# Nanobody design against a TIGR02444 family protein

The target is a TIGR02444 family protein from Alteromonadaceae: MTSAPELTPALFWQHSLAVYAKPGVASACLTLQDDYQVNVNLLLFYQWCYCNQVRVRPSLNNALNTVISQTDAAIQAHREVRRKAKGTSNYEQLKQDELSLEAAQQAALVEAYHHRLPEPEGEREIEQLGIESLYHWLALPTTTETTTLINTVLKA

The starting nanobody, numbered sequentially like the target: QVQLQESGGGLVQPGGSLRLSCAASGFTFSIVSMRWYRQAPGEEREFVAFINTVDGDINYADSVKGRFTISRDNGKNTLYLQMNSLKPEDTAVYFCVALPFLEEESWGQGTQVTVSS

Folding the sequences together gives this model.
Amino acid sequence: MTSAPELTPALFWQHSLAVYAKPGVASACLTLQDDYQVNVNLLLFYQWCYCNQVRVRPSLNNALNTVISQTDAAIQAHREVRRKAKGTSNYEQLKQDELSLEAAQQAALVEAYHHRLPEPEGEREIEQLGIESLYHWLALPTTTETTTLINTVLKA
Amino acid sequence: QVQLQESGGGLVQPGGSLRLSCAASGFTFSIVSMRWYRQAPGEEREFVAFINTVDGDINYADSVKGRFTISRDNGKNTLYLQMNSLKPEDTAVYFCVALPFLEEESWGQGTQVTVSS
């Protein structure tokens, strides 16, 4: 059994910034967020799992979604205030405040990940979950558009 | 309001060098990942170079590796692209791109680089 890759809030944040900066990824994330109500931190967490061959078991996925349900309303409310302030001198501070909330949500996702990983004494076989499972976890229809958006993010 | 202004383009002979600059304002430069893109006539925009804000991770398109160097000066809010060993294939409009996390990317207006005898 191979150890899961190390993940800390700082490493996940660094990973997220690097992935988000890749061609097409920012646009895909924002389309998924705005048109499909996808939480981008959760999407980026799944993307990290995909890149590192980390399986998202149902118990982990439930913990991740609990983090989102407990944290996302405050972020959404703050984001609306920030977006309305675009073009004002307050915008940058509001963006920094929002990023702090985003980083806290990421840290909570990382904590959920660590508290849900088993510490097995022996080896067990784990069925490989494919990209199709991600559509179910994100409640996304499987269409040409969503497939293109998801592939842009996952294969960044 | 994010503002990006490229400069340093021009006409240069093959094998020559240019240094592009991108002056940035309207955001906290030190925490924003930055990129260079280019677009040749009749072509789609092409990724050139990326610099990660967090740990300074740098990536290049294969076509420019070893010839181009991206860098940033957070004290001057300026992004740079040092272009050496220029080839006619490098002829393009070069764009500075700012990518604030969880926002749409912002593009400069571009600076023309022409590599010709």

All structures and affinity outcomes here are computed predictions, not measurements.

## Step 1: F50Y+E103D

Binder F50, in CDR2, rests against target A21. E103, in CDR3, forms salt bridges with target R82 and K95 and hydrogen-bonds to Y20 and Y91. The pair of mutations is expected to enhance affinity greatly and becomes the parent sequence.

Y50 extends its contact to target K22 and P23. D103 keeps the R82 bridge and both hydrogen bonds but gives up the K95 bridge, while binder L102 gains a backbone hydrogen bond to K95. The shorter acid may seat the loop better, though neither mutation is tested alone.

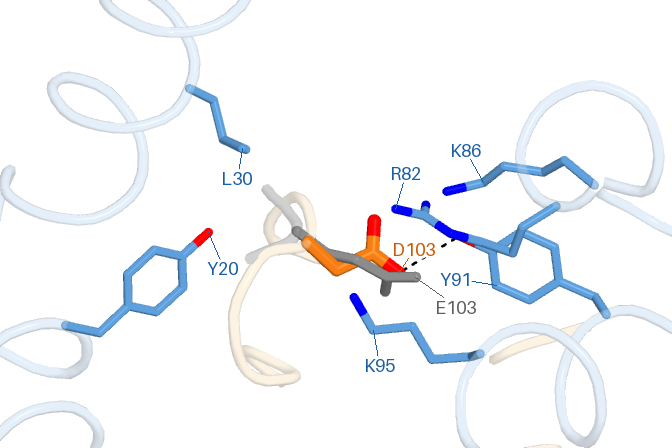
E103D near target Y20, R82, Y91 and K95, with the old side chain gray, the new one orange and target residues blue. Here and below, any dashes link polar atoms that lie close in one sampled model; the description keeps to bonds found in a majority of the models.

## Step 2: N52F+L99R

Binder N52 (CDR2) hydrogen-bonds to the backbone of target L17, and binder L99 (CDR3) lies against target Y20 and A26. Together, the mutations are expected to reduce affinity sharply.

The variant cannot be placed reliably on the target. Phenylalanine has no side-chain donor to replace the amide, and arginine brings charge to a largely nonpolar patch; either could be responsible.

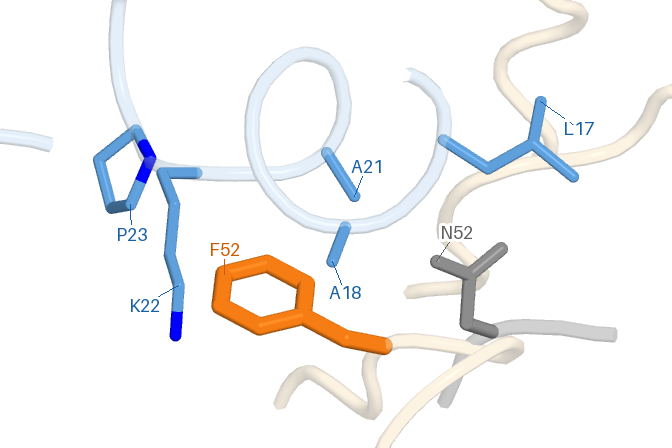
N52F beside target L17, A18 and A21.

## Step 3: Y50H+L99H

Binder Y50 covers target A21, K22 and P23, next to where binder L99 meets Y20 and A26. A large reduction in affinity is expected with histidine at both positions.

H50 hydrogen-bonds to the A21 backbone but loses the broader packing, and H99 retains only A26. Binder R35 and F47 also lose contacts, while F27 gains some with target E92 and K95. The polar rings probably cover this surface less well.

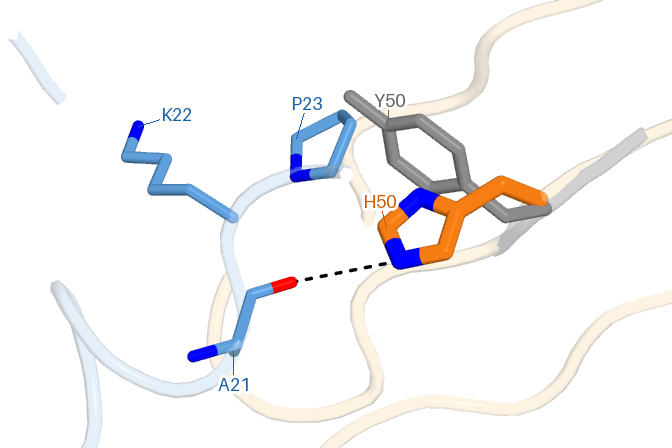
Y50H near target A21, K22 and P23, with the old binder superimposed on the new pose.

## Step 4: Y50F+N52W

These CDR2 mutations replace Y50, which spans target A21 to P23, and N52, which bonds to the target L17 backbone. Affinity is expected to fall steeply.

No dependable pose emerges. The starting design docks with F50, so the bulky tryptophan is the stronger suspect, but its effect is not isolated.

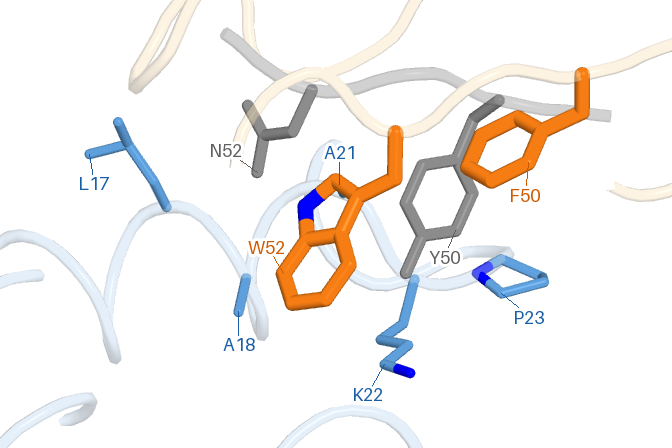
N52W and Y50F beside target L17, A18, A21 and P23.

## Step 5: S33E+F101K+L102F

Binder S33 (CDR1) grazes target A21. In CDR3, F101 nestles among target W13, S16, L17, Y20 and L44, while L102 touches Y20, V40 and E102. The combination is expected to reduce affinity greatly.

Its binding position is uncertain. Lysine is a poor chemical match for the hydrophobic site of F101, and glutamate has no obvious partner at A21, so there is more than one plausible cause.

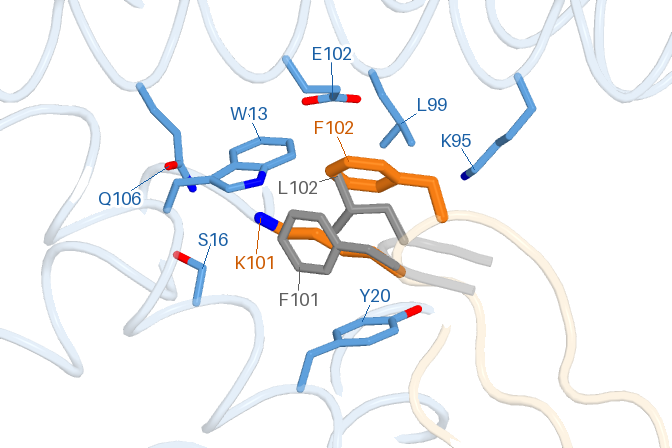
L102F and F101K near target W13, Y20, K95 and E102, with the variant superimposed on the earlier pose.

## Step 6: Y50I+D57M+D103Y

Binder Y50 lies along target A21 to P23, D57 (CDR2) skims A18, and D103 pairs with R82 and hydrogen-bonds to Y91. The expected result is much lower affinity.

I50 reaches only A21, and M57 settles against A18. Y103 contacts target R82, K95, E98 and L99 and makes new hydrogen bonds, but loses the salt bridge and the Y91 bond. Binder F101 also loses its backbone bond to K95. The added contacts apparently cannot replace the lost charge pairing and ring packing.

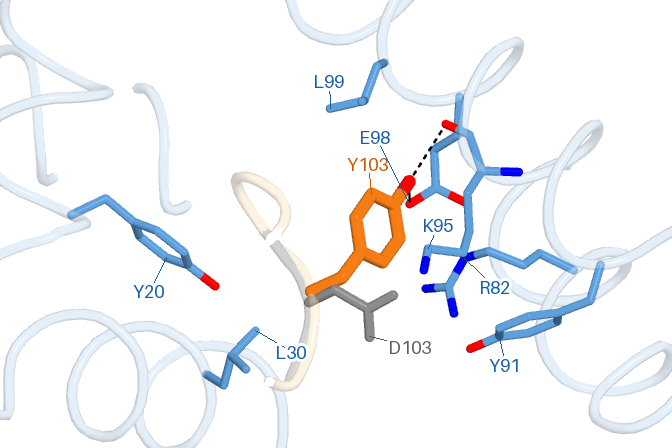
D103Y among target R82, Y91, K95, E98 and L99.

## Step 7: D57Y+L102I

Binder D57 has only marginal contact with target A18, whereas L102 sits against Y20, V40 and E102 and makes backbone hydrogen bonds to Y20 and K95. This pair is expected to reduce affinity severely.

The model finds no convincing complex. Isoleucine branches close to the backbone and might disturb those bonds, though the larger residue at 57 could also interfere.

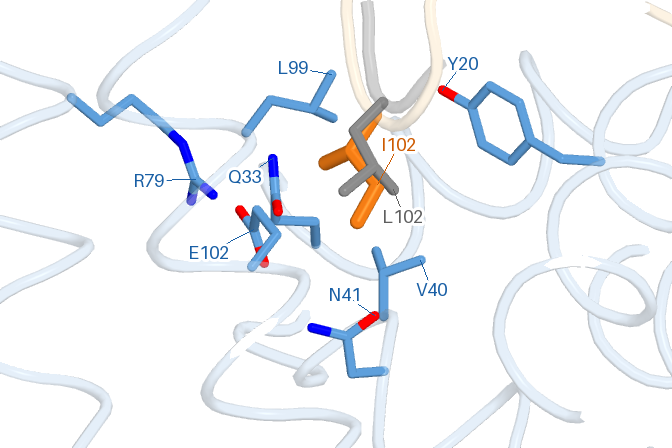
L102I near target Y20, V40, L99 and E102.

## Step 8: L102V+D103E

Binder L102 contacts target V40, and its neighbor D103 bridges to R82; both bond to Y20 through the backbone. Changing them is expected to reduce affinity by a wide margin.

The pose is again unreliable. Valine is shorter than leucine and branches like isoleucine, while glutamate undoes part of step 1, so both may unsettle the loop.

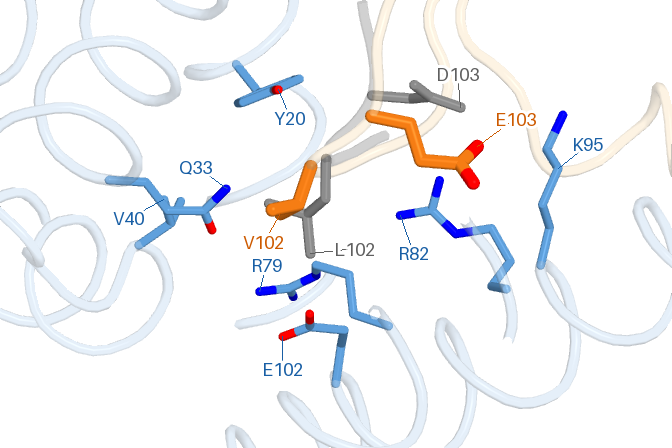
L102V and D103E near target Y20, V40, R82 and K95.

## Step 9: S33I+D57R+L99N

Binder S33 and D57 brush target A21 and A18, respectively, and binder L99 leans on Y20 and A26. A major drop in affinity is expected.

There is no trustworthy pose to explain it. Asparagine removes hydrophobic surface at 99, which would fit steps 2 and 3, but crowding at 33 or charge reversal at 57 may contribute.

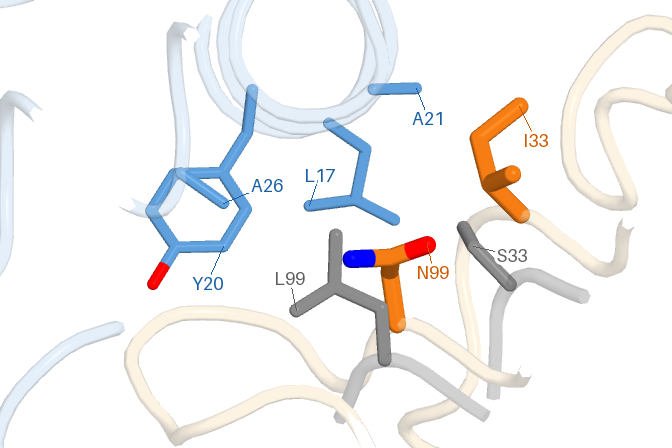
L99N and S33I beside target L17, Y20, A21 and A26.

## Step 10: T28H+L102Y

Binder T28 (CDR1) hydrogen-bonds to target E92, and L102 lies against Y20, V40 and E102. Affinity is expected to stay about the same, and the parent sequence is retained.

H28 makes only glancing contact with target E92 and Q96. Y102 loses Y20 but adds contacts with target W13 and L99 and hydrogen bonds to N41 and Q106. Gains and losses may cancel. Position 102 can evidently hold a ring, so bulk there is unlikely to explain step 5 by itself.

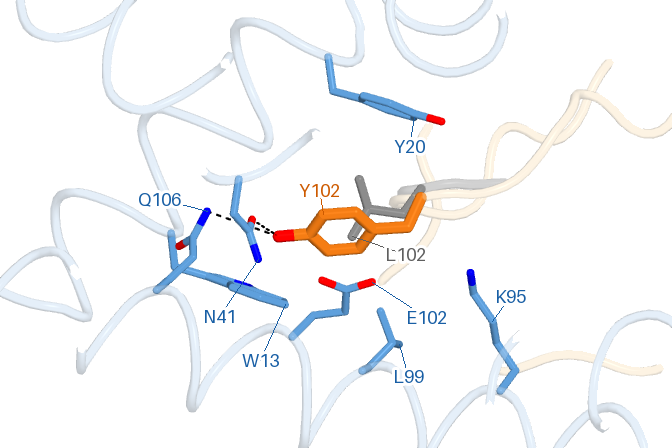
L102Y among target W13, N41, L99, E102 and Q106.

## Step 11: N52R+L102P

Binder N52 bonds to the target L17 backbone, and the backbone of binder L102 bonds to Y20 and K95. These mutations are expected to reduce affinity substantially.

No credible docking results. Proline lacks an amide hydrogen and restricts loop shape, while arginine may be too long to take the place of asparagine.

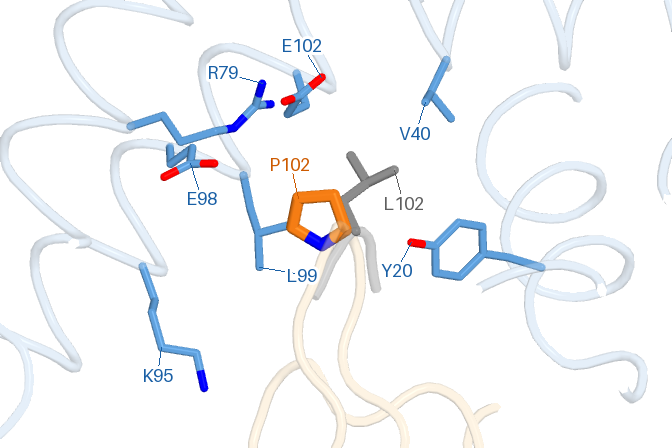
L102P near target Y20, V40, K95 and E102.

## Step 12: G26S+S30L+D55T

Binder G26 and S30 in CDR1, and D55 in CDR2, have no consistent contact with the target. The three mutations are expected to enhance affinity, and all enter the parent sequence.

S26 hydrogen-bonds to target E92, binder L30 meets W13 and L17, and T55 grazes A18. Binder V32 gains L17 and A21, and Q1 gains Y91, although F47, Y50 and F101 each lose some packing. Wider coverage of the hydrophobic helix face is a plausible reason, with the new hydrogen bond perhaps helping.

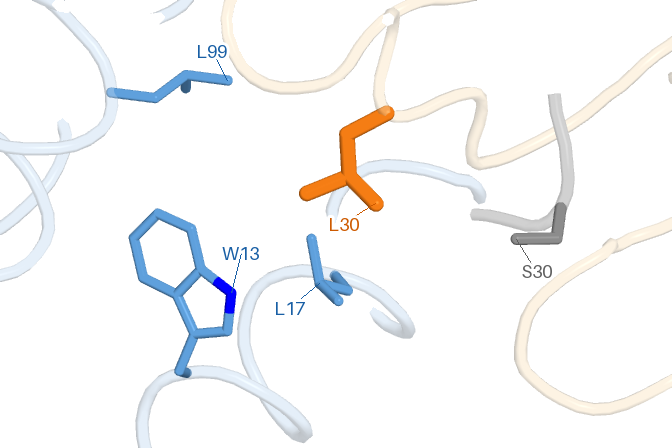
S30L near target W13, L17 and L99, with the old binder superimposed on the new pose.

## Step 13: S33M+Y50W+D103N

Binder S33 now rests on target A21, Y50 bonds to the A21 backbone and touches P23, and D103 engages R82, Y91 and K95. The variant is expected to have far lower affinity.

M33 keeps A21, but W50 only skims P23, and N103 retains just its backbone bond to Y20. The bonds from binder S26 to E92 and F101 to K95 also disappear. Since asparagine is nearly the size of aspartate, its lost contacts suggest that charge matters here, though tryptophan may share the cost.

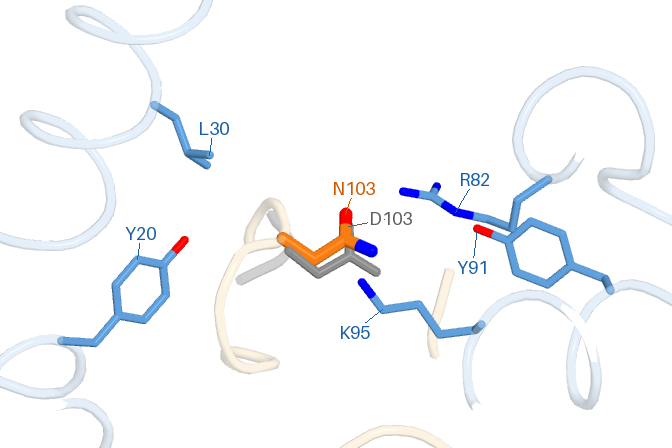
D103N near target Y20, R82, Y91 and K95.

## Step 14: S26R+V54I+F101W

Binder S26 bonds to target E92, V54 (CDR2) touches L17 and A18, and F101 sits among W13, S16, L17 and Y20. Affinity is expected to decrease greatly.

R26 forms a salt bridge with E92, and I54 keeps the same partners. W101 adds target L44 and L99 but loses the backbone bond to K95. The larger ring might displace the loop, but these mostly richer contacts do not explain so large a loss.

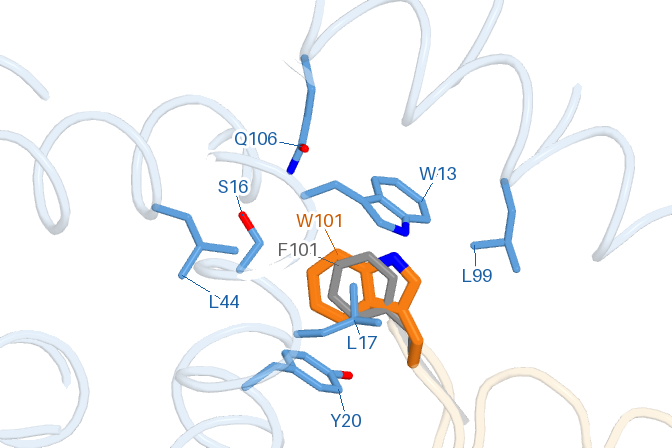
F101W among target W13, S16, L17, Y20, L44 and L99.

## Step 15: V32M+S33I+V54M

Binder V32 (CDR1) contacts target L17, Y20 and A21, with S33 also on A21 and V54 on L17 and A18. The set is expected to reduce affinity drastically.

The binder has no well-defined placement. All three side chains grow, which may overfill a close fit against the target helix.

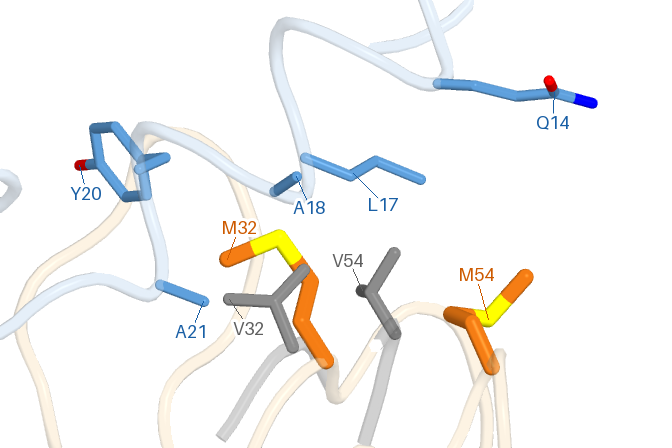
V32M and V54M beside target L17, A18, Y20 and A21.

## Step 16: T28I+L30G

Binder T28 hydrogen-bonds to target E92 and, through its backbone, Q96, while binder L30 covers W13 and L17. Reduced affinity is expected.

I28 still touches E92 but makes neither bond, and G30 loses contact with the target. Binder F101 regains L44, apparently too little to offset the missing hydroxyl and hydrophobic side chain.

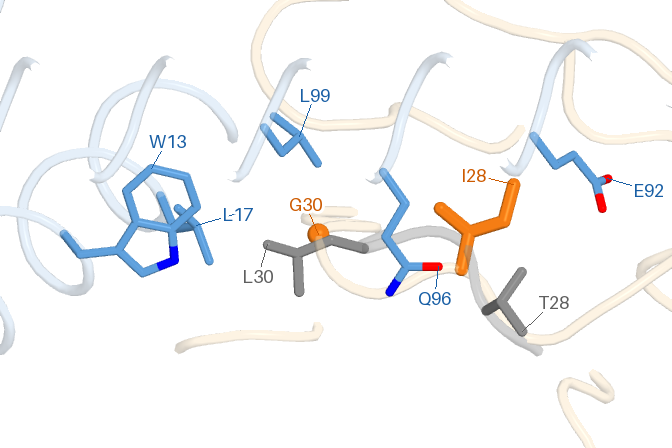
T28I and L30G near target W13, L17, E92 and Q96.

## Step 17: T53L+V54I

In CDR2, binder T53 makes no lasting target contact, and V54 lies against target L17 and A18. This pair is expected to enhance affinity and is carried forward.

L53 likewise makes no steady contact, and I54 keeps the partners of valine, so the contacts do not explain the gain. Snugger packing or a steadier loop is possible. The result also suggests that V54I alone does not account for step 14.

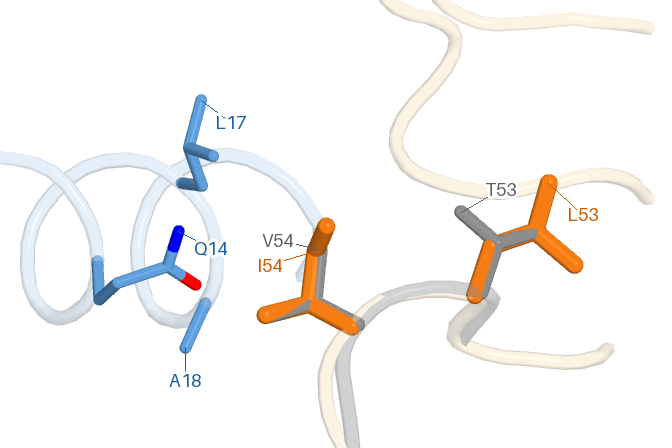
V54I and T53L near target Q14, L17 and A18.

## The resulting design

The best design comes from step 17 and carries G26S+S30L+F50Y+T53L+V54I+D55T+E103D. Its interface is modelled confidently, and its affinity is expected to be far higher than that of the starting nanobody.

Final sequence: QVQLQESGGGLVQPGGSLRLSCAASSFTFLIVSMRWYRQAPGEEREFVAYINLITGDINYADSVKGRFTISRDNGKNTLYLQMNSLKPEDTAVYFCVALPFLDEESWGQGTQVTVSS

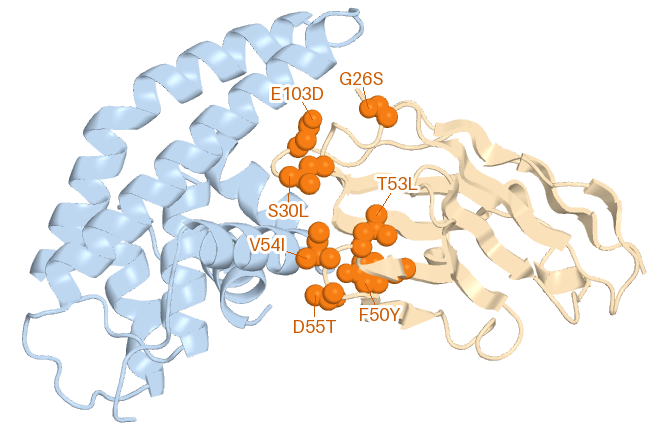
The final complex, with the target pale blue, the binder pale orange and side chains that differ from the start shown as orange spheres.

## What this target wants

The predictions favor hydrophobic coverage of the target helix bearing W13, L17, Y20 and A21. Binder F101 lies at the center, supported by L30, V32, I54 and L99, with a small serine at 33. Tyrosine is favored at binder 50, where it bonds to the A21 backbone and touches P23. At 102, leucine reaches target V40 and keeps a backbone bond to K95; tyrosine appears tolerable.

Around that core, the favored contacts are polar: aspartate at binder 103 for target R82 and Y91, and the small hydroxyl residues S26 and T28 for target E92. Binder E104 adds a salt bridge to target K86, though it is never varied.

The predictions disfavor variants that replace binder N52 with a large residue, put polar or charged residues at 99, replace F101 or Y50, enlarge S33, remove the charge at 103, or put valine, isoleucine or proline at 102. Each of these changes comes with other mutations, so the individual penalties remain inferences. Extra contacts alone are a poor guide, especially when they come at the cost of the CDR3 backbone bond to target K95.